Stepwise mutation of a nanobody against a bacterial lipoate-protein ligase

The target was a bacterial lipoate-protein ligase, or possibly one domain of it: MHGEYKVPGGKLVVVDLDVQNGKLANVRLSGDFFLEPPDALDLINQALEGLPADADEARLARAVQDGLPAEAELFGFTPQAVAVTIRRALA

The starting nanobody, numbered sequentially rather than by an antibody scheme, was: DVQLVESGGGLVQPGGSLRLSCAASGRTSSISAMGWFRQAPGKEREFIGAISLRSGKTYYALSEKGRFTISRDNSKNTLYLQMNSLRPEDTAVYYCAAGEPGKGLSPEADYWGQGTLVTVSS

In silico complex, binder last:
Amino acid sequence: MHGEYKVPGGKLVVVDLDVQNGKLANVRLSGDFFLEPPDALDLINQALEGLPADADEARLARAVQDGLPAEAELFGFTPQAVAVTIRRALA
Amino acid sequence: DVQLVESGGGLVQPGGSLRLSCAASGRTSSISAMGWFRQAPGKEREFIGAISLRSGKTYYALSEKGRFTISRDNSKNTLYLQMNSLRPEDTAVYYCAAGEPGKGLSPEADYWGQGTLVTVSS
Repeated sequence: MHGEYKVPGGKLVVVDLDVQNGKLANVRLSGDFFLEPPDALDLINQALEGLPADADEARLARAVQDGLPAEAELFGFTPQAVAVTIRRALA
Repeated sequence: DVQLVESGGGLVQPGGSLRLSCAASGRTSSISAMGWFRQAPGKEREFIGAISLRSGKTYYALSEKGRFTISRDNSKNTLYLQMNSLRPEDTAVYYCAAGEPGKGLSPEADYWGQGTLVTVSS
């Protein structure tokens, strides 16, 4: 499954994922945004892994936020933008 | 909680230069990034670039083509935007923004200045 969201005034967010047993699986976030440290991308993917495929945007955004290390910096997108992108992939 | 105040806007001729400042005050230990956006009349707010307050690394929108430079002072409470080779299409209200860790720095950022107007006109 594939979803895309161009953040207004920001960057492009892209997600590729599967749904297995009603849960998100093999989540891969990409796009033309920036983040620090670069390894935070893997942490976002891990935080989304196993969430219910029917999770709403608020739950998805909270999971992204909670999975990020305290020093993470996101440029051109937000945890909410990731949530929108996922809902679009599942639509 | 965090207050951002832009200054340095004004009228400048095409080809000219201008330096914008953004002073941060309040709970500044809670922010990890600062950046610049602009909004031209009738357009969406546009990301210009940002700096990590932790690493000092800067990031720029590709559309800037190297004309703009972001820097900060040693106290890390003031952000600068040096704008060179200005063109009429650079006319906009320029905004400073700040982000807490994990919140992101985009048009949805939580902390914004009031903006400073830059007009590029002959």

All structures and effects on binding described here were predicted computationally, and none was measured.

Step 1 introduced S52->E/S55->R into CDR2 of the binder. Both serines had formed hydrogen bonds with target E36, and S52 also with target E73. The variant ranked lower than the starting design, which remained the running best. It could not be placed reliably on the target, plausibly because a glutamate at position 52 would face two acidic side chains.

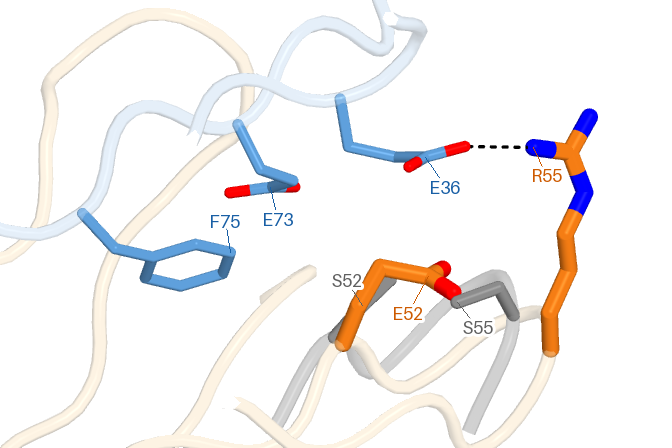
Binder S52->E/S55->R near target E36, E73 and F75, with old side chains in gray, new ones in orange and target residues in blue. Throughout, dashed lines are the polar contacts of just the one model drawn; the description keeps to bonds found in a majority of the models.

Step 2 made L105->D in CDR3, where the leucine had rested against target F75 and formed backbone hydrogen bonds with target L74 and G76. This design ranked lower and was discarded. Its binding mode was uncertain, but a charge beside the aromatic ring was probably a poor substitute for hydrophobic packing.

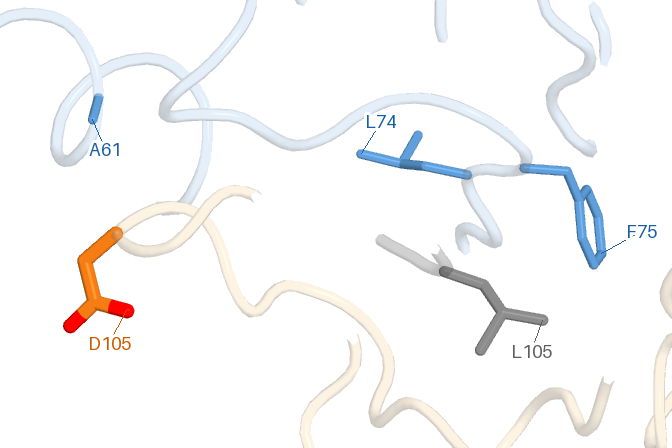
Binder L105->D, superimposed on the earlier design's pose, with target A61, L74 and F75.

In step 3, S52->M/Y59->L replaced two hydrogen-bonding partners of target E36. Binder S52 had also bonded to target E73, and Y59 had lain against target F34 and F75. The pair ranked below the running best. No dependable complex emerged, and the loss of both hydroxyl groups from an acidic patch was a likely cause.

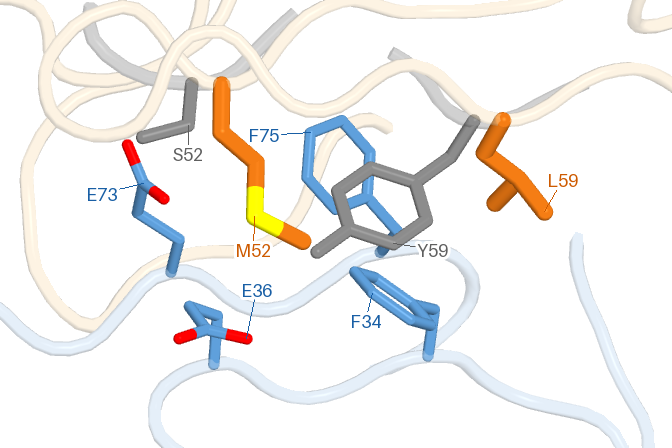
Binder S52->M/Y59->L with target F34, E36, E73 and F75.

Step 4 tested S55->F/S106->V. Binder S55 had bonded to target E36, while S106 in CDR3 had only grazed target V7, G76, F77 and T78. The result ranked lower, so the starting design was again retained. Losing the bond to E36 may have mattered, but the placement was unreliable and the two effects could not be separated.

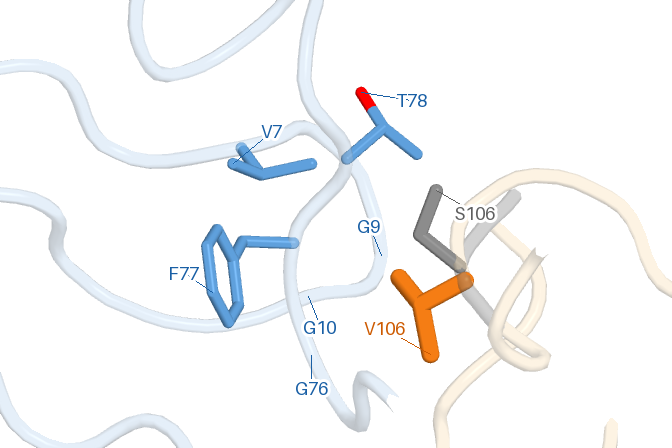
Binder S106->V with target V7, G9, G10, G76, F77 and T78.

Step 5 changed the same loosely contacting serine alone, as S106->T. The variant ranked higher and became the running best. The threonine fitted against target V7, G76 and F77, and binder R54 gained a salt bridge with target E73. The added methyl group probably filled a small space that serine had left open.

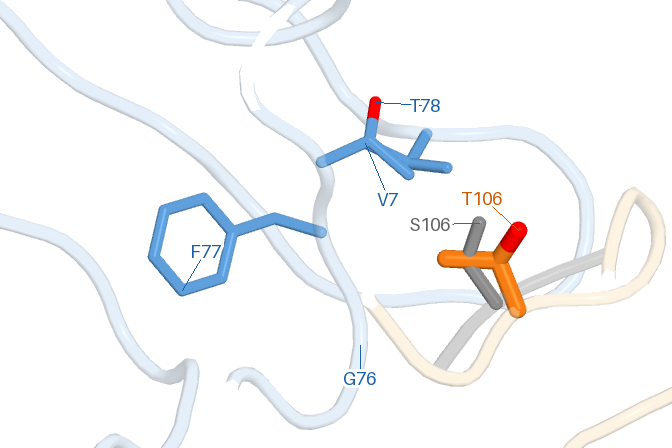
Binder S106->T with target V7, G76, F77 and T78.

Step 6 added A33->S/G102->L. A33 in CDR1 had contacted target F75, and G102 in CDR3 had formed a backbone hydrogen bond with target A72. The design ranked higher, and both mutations were carried forward. S33 still met F75, while L102 kept the backbone bond and gained contacts with target L68, A70 and A72. Nearby contacts also shifted, with the salt bridge of binder R54 moving from target E73 to E71. The new hydrophobic packing was a plausible explanation, although neither mutation was tested alone.

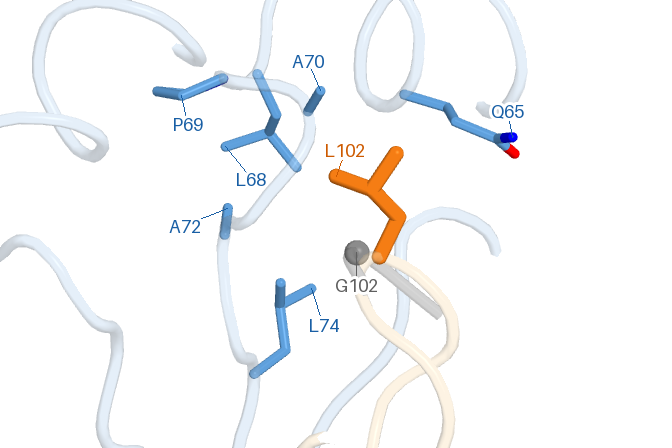
Binder G102->L with target Q65, L68, P69, A70, A72 and L74.

In step 7, K103->S shortened a CDR3 lysine that had lightly touched target T78 and P79. It ranked lower and was not kept. The serine brushed only T78. Binder L102 gained a contact with target L74 and binder G104 a backbone bond with target G76, but binder F47, P101 and L102 lost interactions with target G9, E71 and A70, respectively. The cost may therefore have come indirectly, from a shift in how the loop sat.

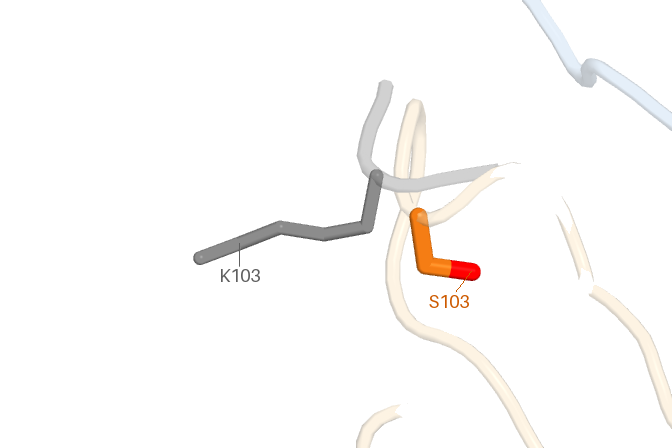
Binder K103->S, with no target residue close enough to be drawn.

Step 8 introduced Y59->L/P101->K. The tyrosine had engaged target F34, E36 and F75, and the CDR3 proline had leaned on target E71. This variant ranked far lower than the running best. It had no well-defined binding mode, perhaps because leucine lacked the tyrosine's ring and hydroxyl, or because removing the proline loosened CDR3.

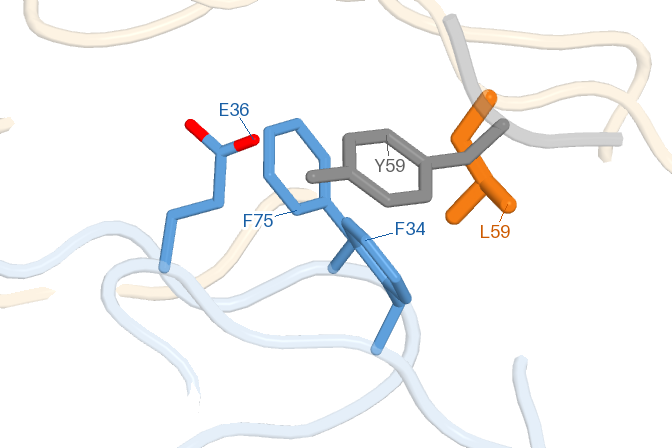
Binder Y59->L with target F34, E36 and F75.

In step 9, S55->G/L102->E replaced the serine bonded to target E36 and the leucine lying against target L68, A70 and A72. The combination ranked far lower and was dropped. The complex could not be modelled with confidence. Glycine has no hydroxyl to offer E36, and glutamate would bring charge to a largely nonpolar patch, so either could have contributed.

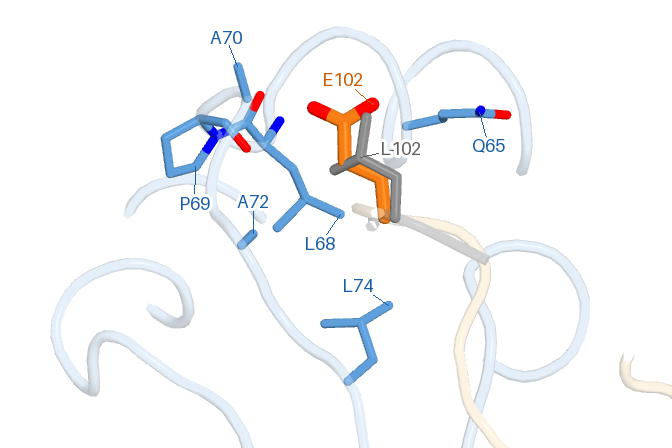
Binder L102->E with target Q65, L68, P69, A70, A72 and L74.

Step 10 exchanged basic residues through R54->K/K103->R. R54 in CDR2 had met target E71 through packing, a salt bridge and a hydrogen bond to its backbone, whereas K103 had skimmed target T78 and P79. The ranking was essentially unchanged, and the running best stood. K54 made only marginal contact with target E71 and E73, as did R103 with T78, suggesting that the interactions of R54 added little to predicted binding.

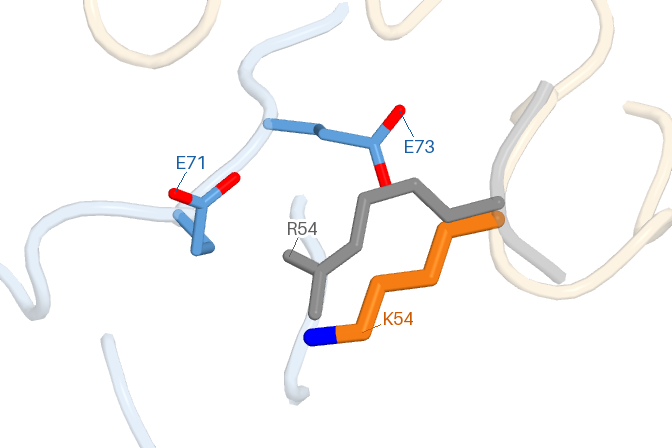
Binder R54->K with target E71 and E73.

Step 11 made L102->I at the binder position facing target L68, A70 and A72. Isoleucine ranked higher and was adopted. It preserved the backbone bond with A72 and lay against target Q65, L68 and A70. Because the two side chains are equal in size, the gain probably reflected shape, with branching nearer the backbone suiting this surface.

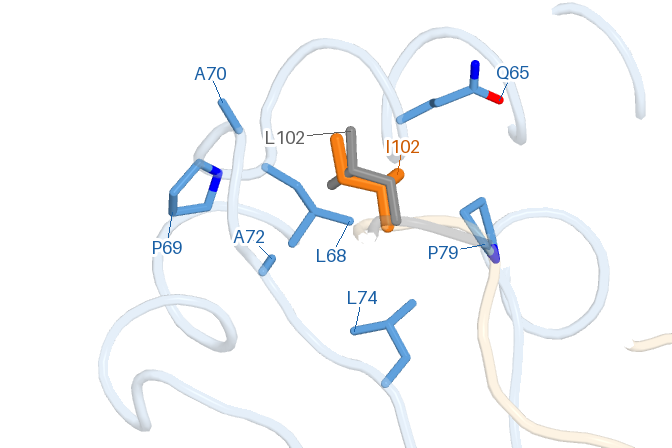
Binder L102->I with target Q65, L68, P69, A70, A72, L74 and P79.

Step 12 enlarged two small residues with A50->W/G104->V. A50 in CDR2 had sat against target F75, and G104 in CDR3 had made faint contact with target L74, F77 and T78. The design ranked far below the running best. No trustworthy pose was found, consistent with too little room at one or both sites.

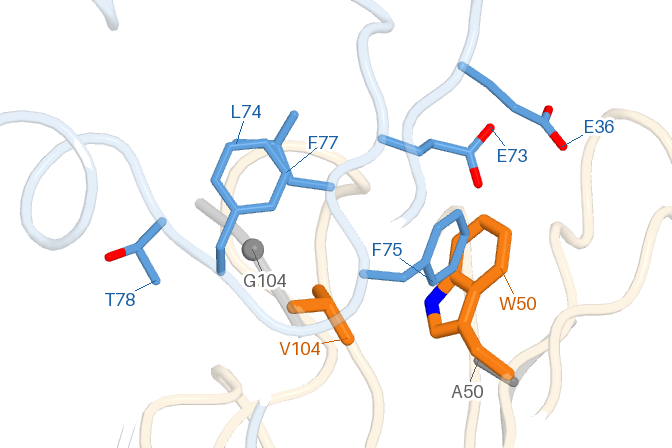
Binder A50->W/G104->V, superimposed on the earlier design's pose, with target E36, E73, L74, F75, F77 and T78.

Step 13 tested Y59->K, replacing the tyrosine that had covered target F34, E36 and F75 and hydrogen-bonded to E36. It ranked far lower and was rejected. The lysine reached the same residues and formed a salt bridge with E36, as did binder K57, but binder S52 and S55 lost their bonds to that glutamate. Charge pairing apparently could not replace the aromatic ring and the hydroxyl network around E36.

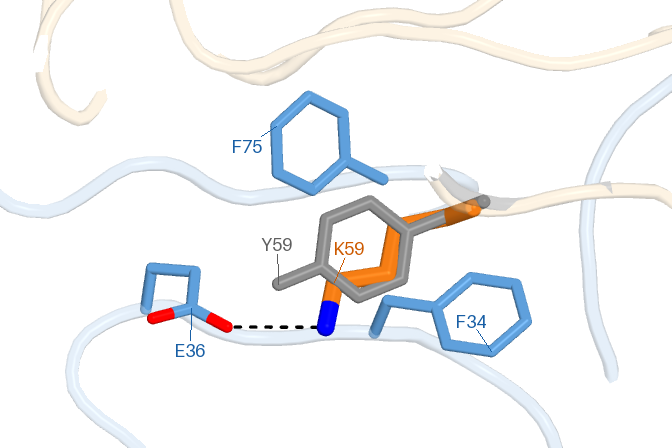
Binder Y59->K with target F34, E36 and F75.

In step 14, S52->G removed the side chain bonded to target E36 and E73. This single mutation ranked far lower than the running best. Glycine scarcely reached target E73 and F75, binder S32 lost its contact with E73, and binder R54 lost its salt bridge with target E71. The serine hydroxyl thus seemed central to holding the binder against the acidic patch.

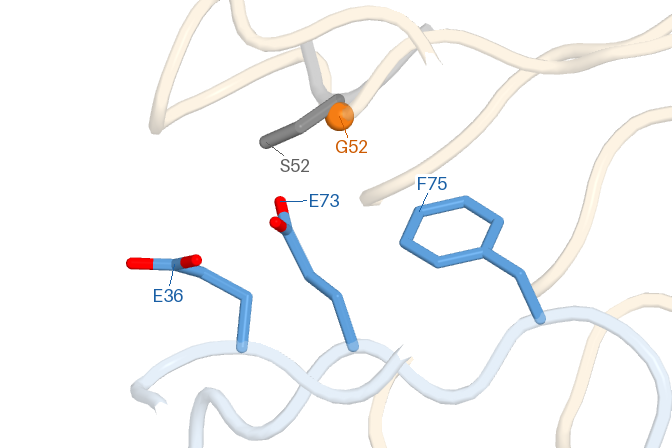
Binder S52->G with target E36, E73 and F75.

Step 15 introduced A50->V/G104->S, at the alanine beside target F75 and the glycine near target L74, F77 and T78. The variant ranked far lower and was set aside. V50 still contacted F75, and S104 met L74 and bonded to the backbone of F77. However, binder L105 lost its backbone bond with L74, binder I102 its contact with target Q65, and binder R54 its salt bridge. Even modest added bulk may have pushed neighbouring residues out of position.

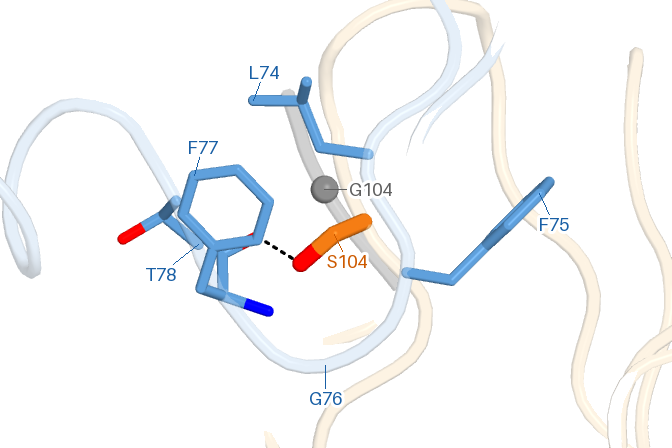
Binder G104->S with target L74, F75, G76, F77 and T78.

Step 16 made I51->Q in CDR2, where the isoleucine had only a glancing contact with target F75. The variant ranked about level with the running best and was not adopted. Glutamine was similarly peripheral, which probably explained the tolerance, although binder R54 lost its packing and salt bridge with target E71.

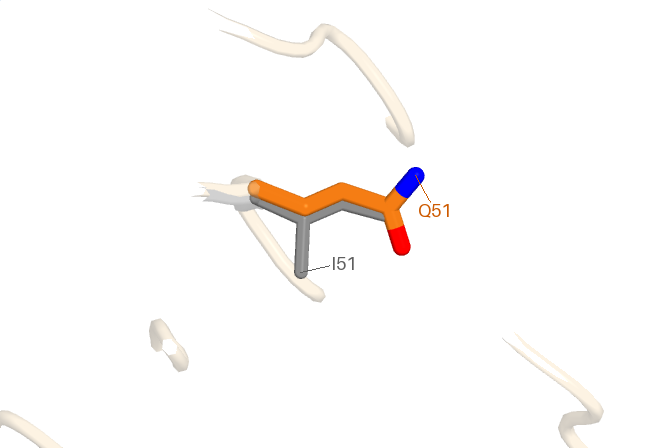
Binder I51->Q, with no target residue near enough to be shown.

In step 17, T106->Y replaced the threonine then nestled against target G76 and F77. Tyrosine ranked far lower, and threonine stayed. The binder's placement became uncertain, most likely because a site that accommodated an extra methyl group could not hold an aromatic ring.

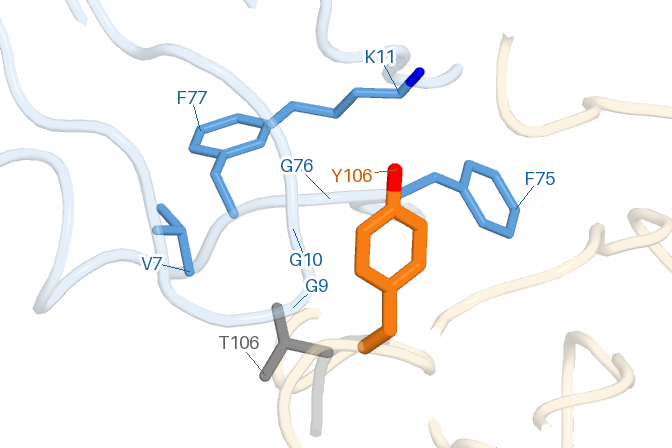
Binder T106->Y with target V7, G9, G10, K11, F75, G76 and F77.

Step 18 tested R54->K alone, where the arginine had rested on target E71 and formed a salt bridge with it. The ranking hardly moved, and arginine was retained. Lysine reproduced both interactions, so either basic residue appeared adequate.

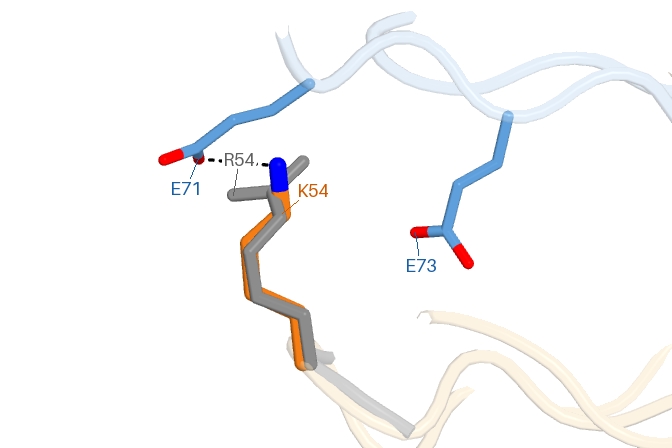
Binder R54->K beside target E71 and E73.

Step 19 introduced S32->F/P107->D. S32 in CDR1 had contacted target E73, and P107 in CDR3 had contacted target G9. The pair ranked higher and became the running best. F32 spanned target E71 and E73, while D107 lay against target P8 and G9 and formed a backbone hydrogen bond with P8. In the binder framework, F37 gained a contact with G9 and F47 lost its backbone bond to it. The larger surface of phenylalanine may have helped, as may the backbone NH that proline lacks, but their contributions were not separated.

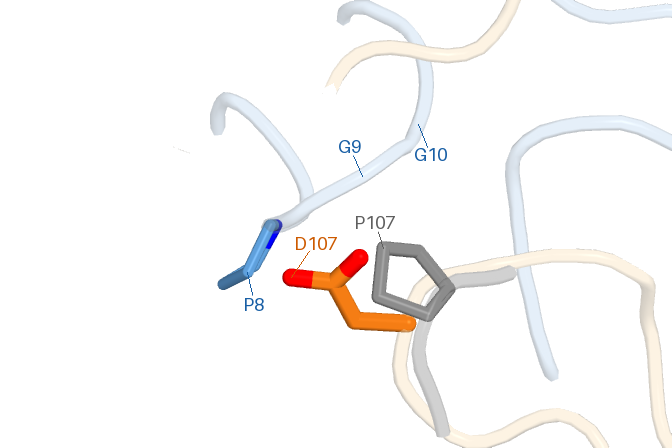
Binder P107->D with target P8, G9 and G10.

The best design overall carried S32->F/A33->S/G102->I/S106->T/P107->D, ranked far higher than the start and had a confidently predicted interface. Its sequence was: DVQLVESGGGLVQPGGSLRLSCAASGRTSSIFSMGWFRQAPGKEREFIGAISLRSGKTYYALSEKGRFTISRDNSKNTLYLQMNSLRPEDTAVYYCAAGEPIKGLTDEADYWGQGTLVTVSS

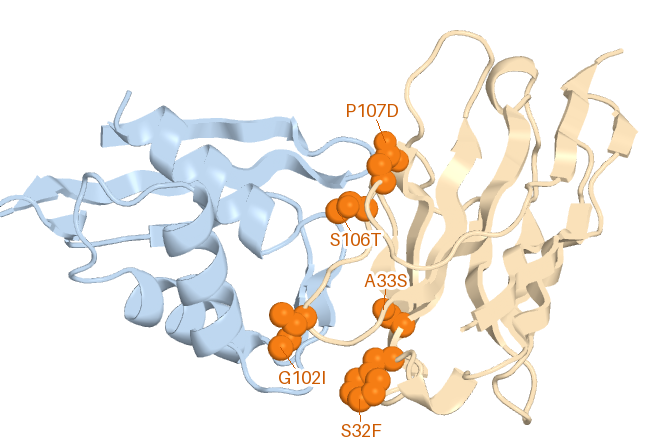
The final complex, with the target in pale blue, the binder in pale orange and side chains that differ from the start as orange spheres.

Taken together, the predictions favored a binder that surrounded target F75 and offered hydroxyl groups to target E36 and E73. In CDR2 this meant serine at 52 and tyrosine at 59, both supported by single mutations, along with alanine at 50 and serine at 55, which were changed only in pairs. In CDR3 they favored isoleucine at 102 against target Q65, L68 and A70, leucine at 105 against F75, and a compact threonine at 106, with backbone bonds to target A72, L74 and G76 intact. Glycine at 104 and a long basic residue at 103 appeared worth keeping, and binder F32 and D107 were favored as a pair. Binder position 51 tolerated glutamine, and 54 tolerated lysine. The predictions disfavored designs that stripped hydroxyls from around target E36, even in exchange for salt bridges, placed acidic residues at binder positions 52, 102 or 105, enlarged 50 and 104 together, or put a large ring at 106.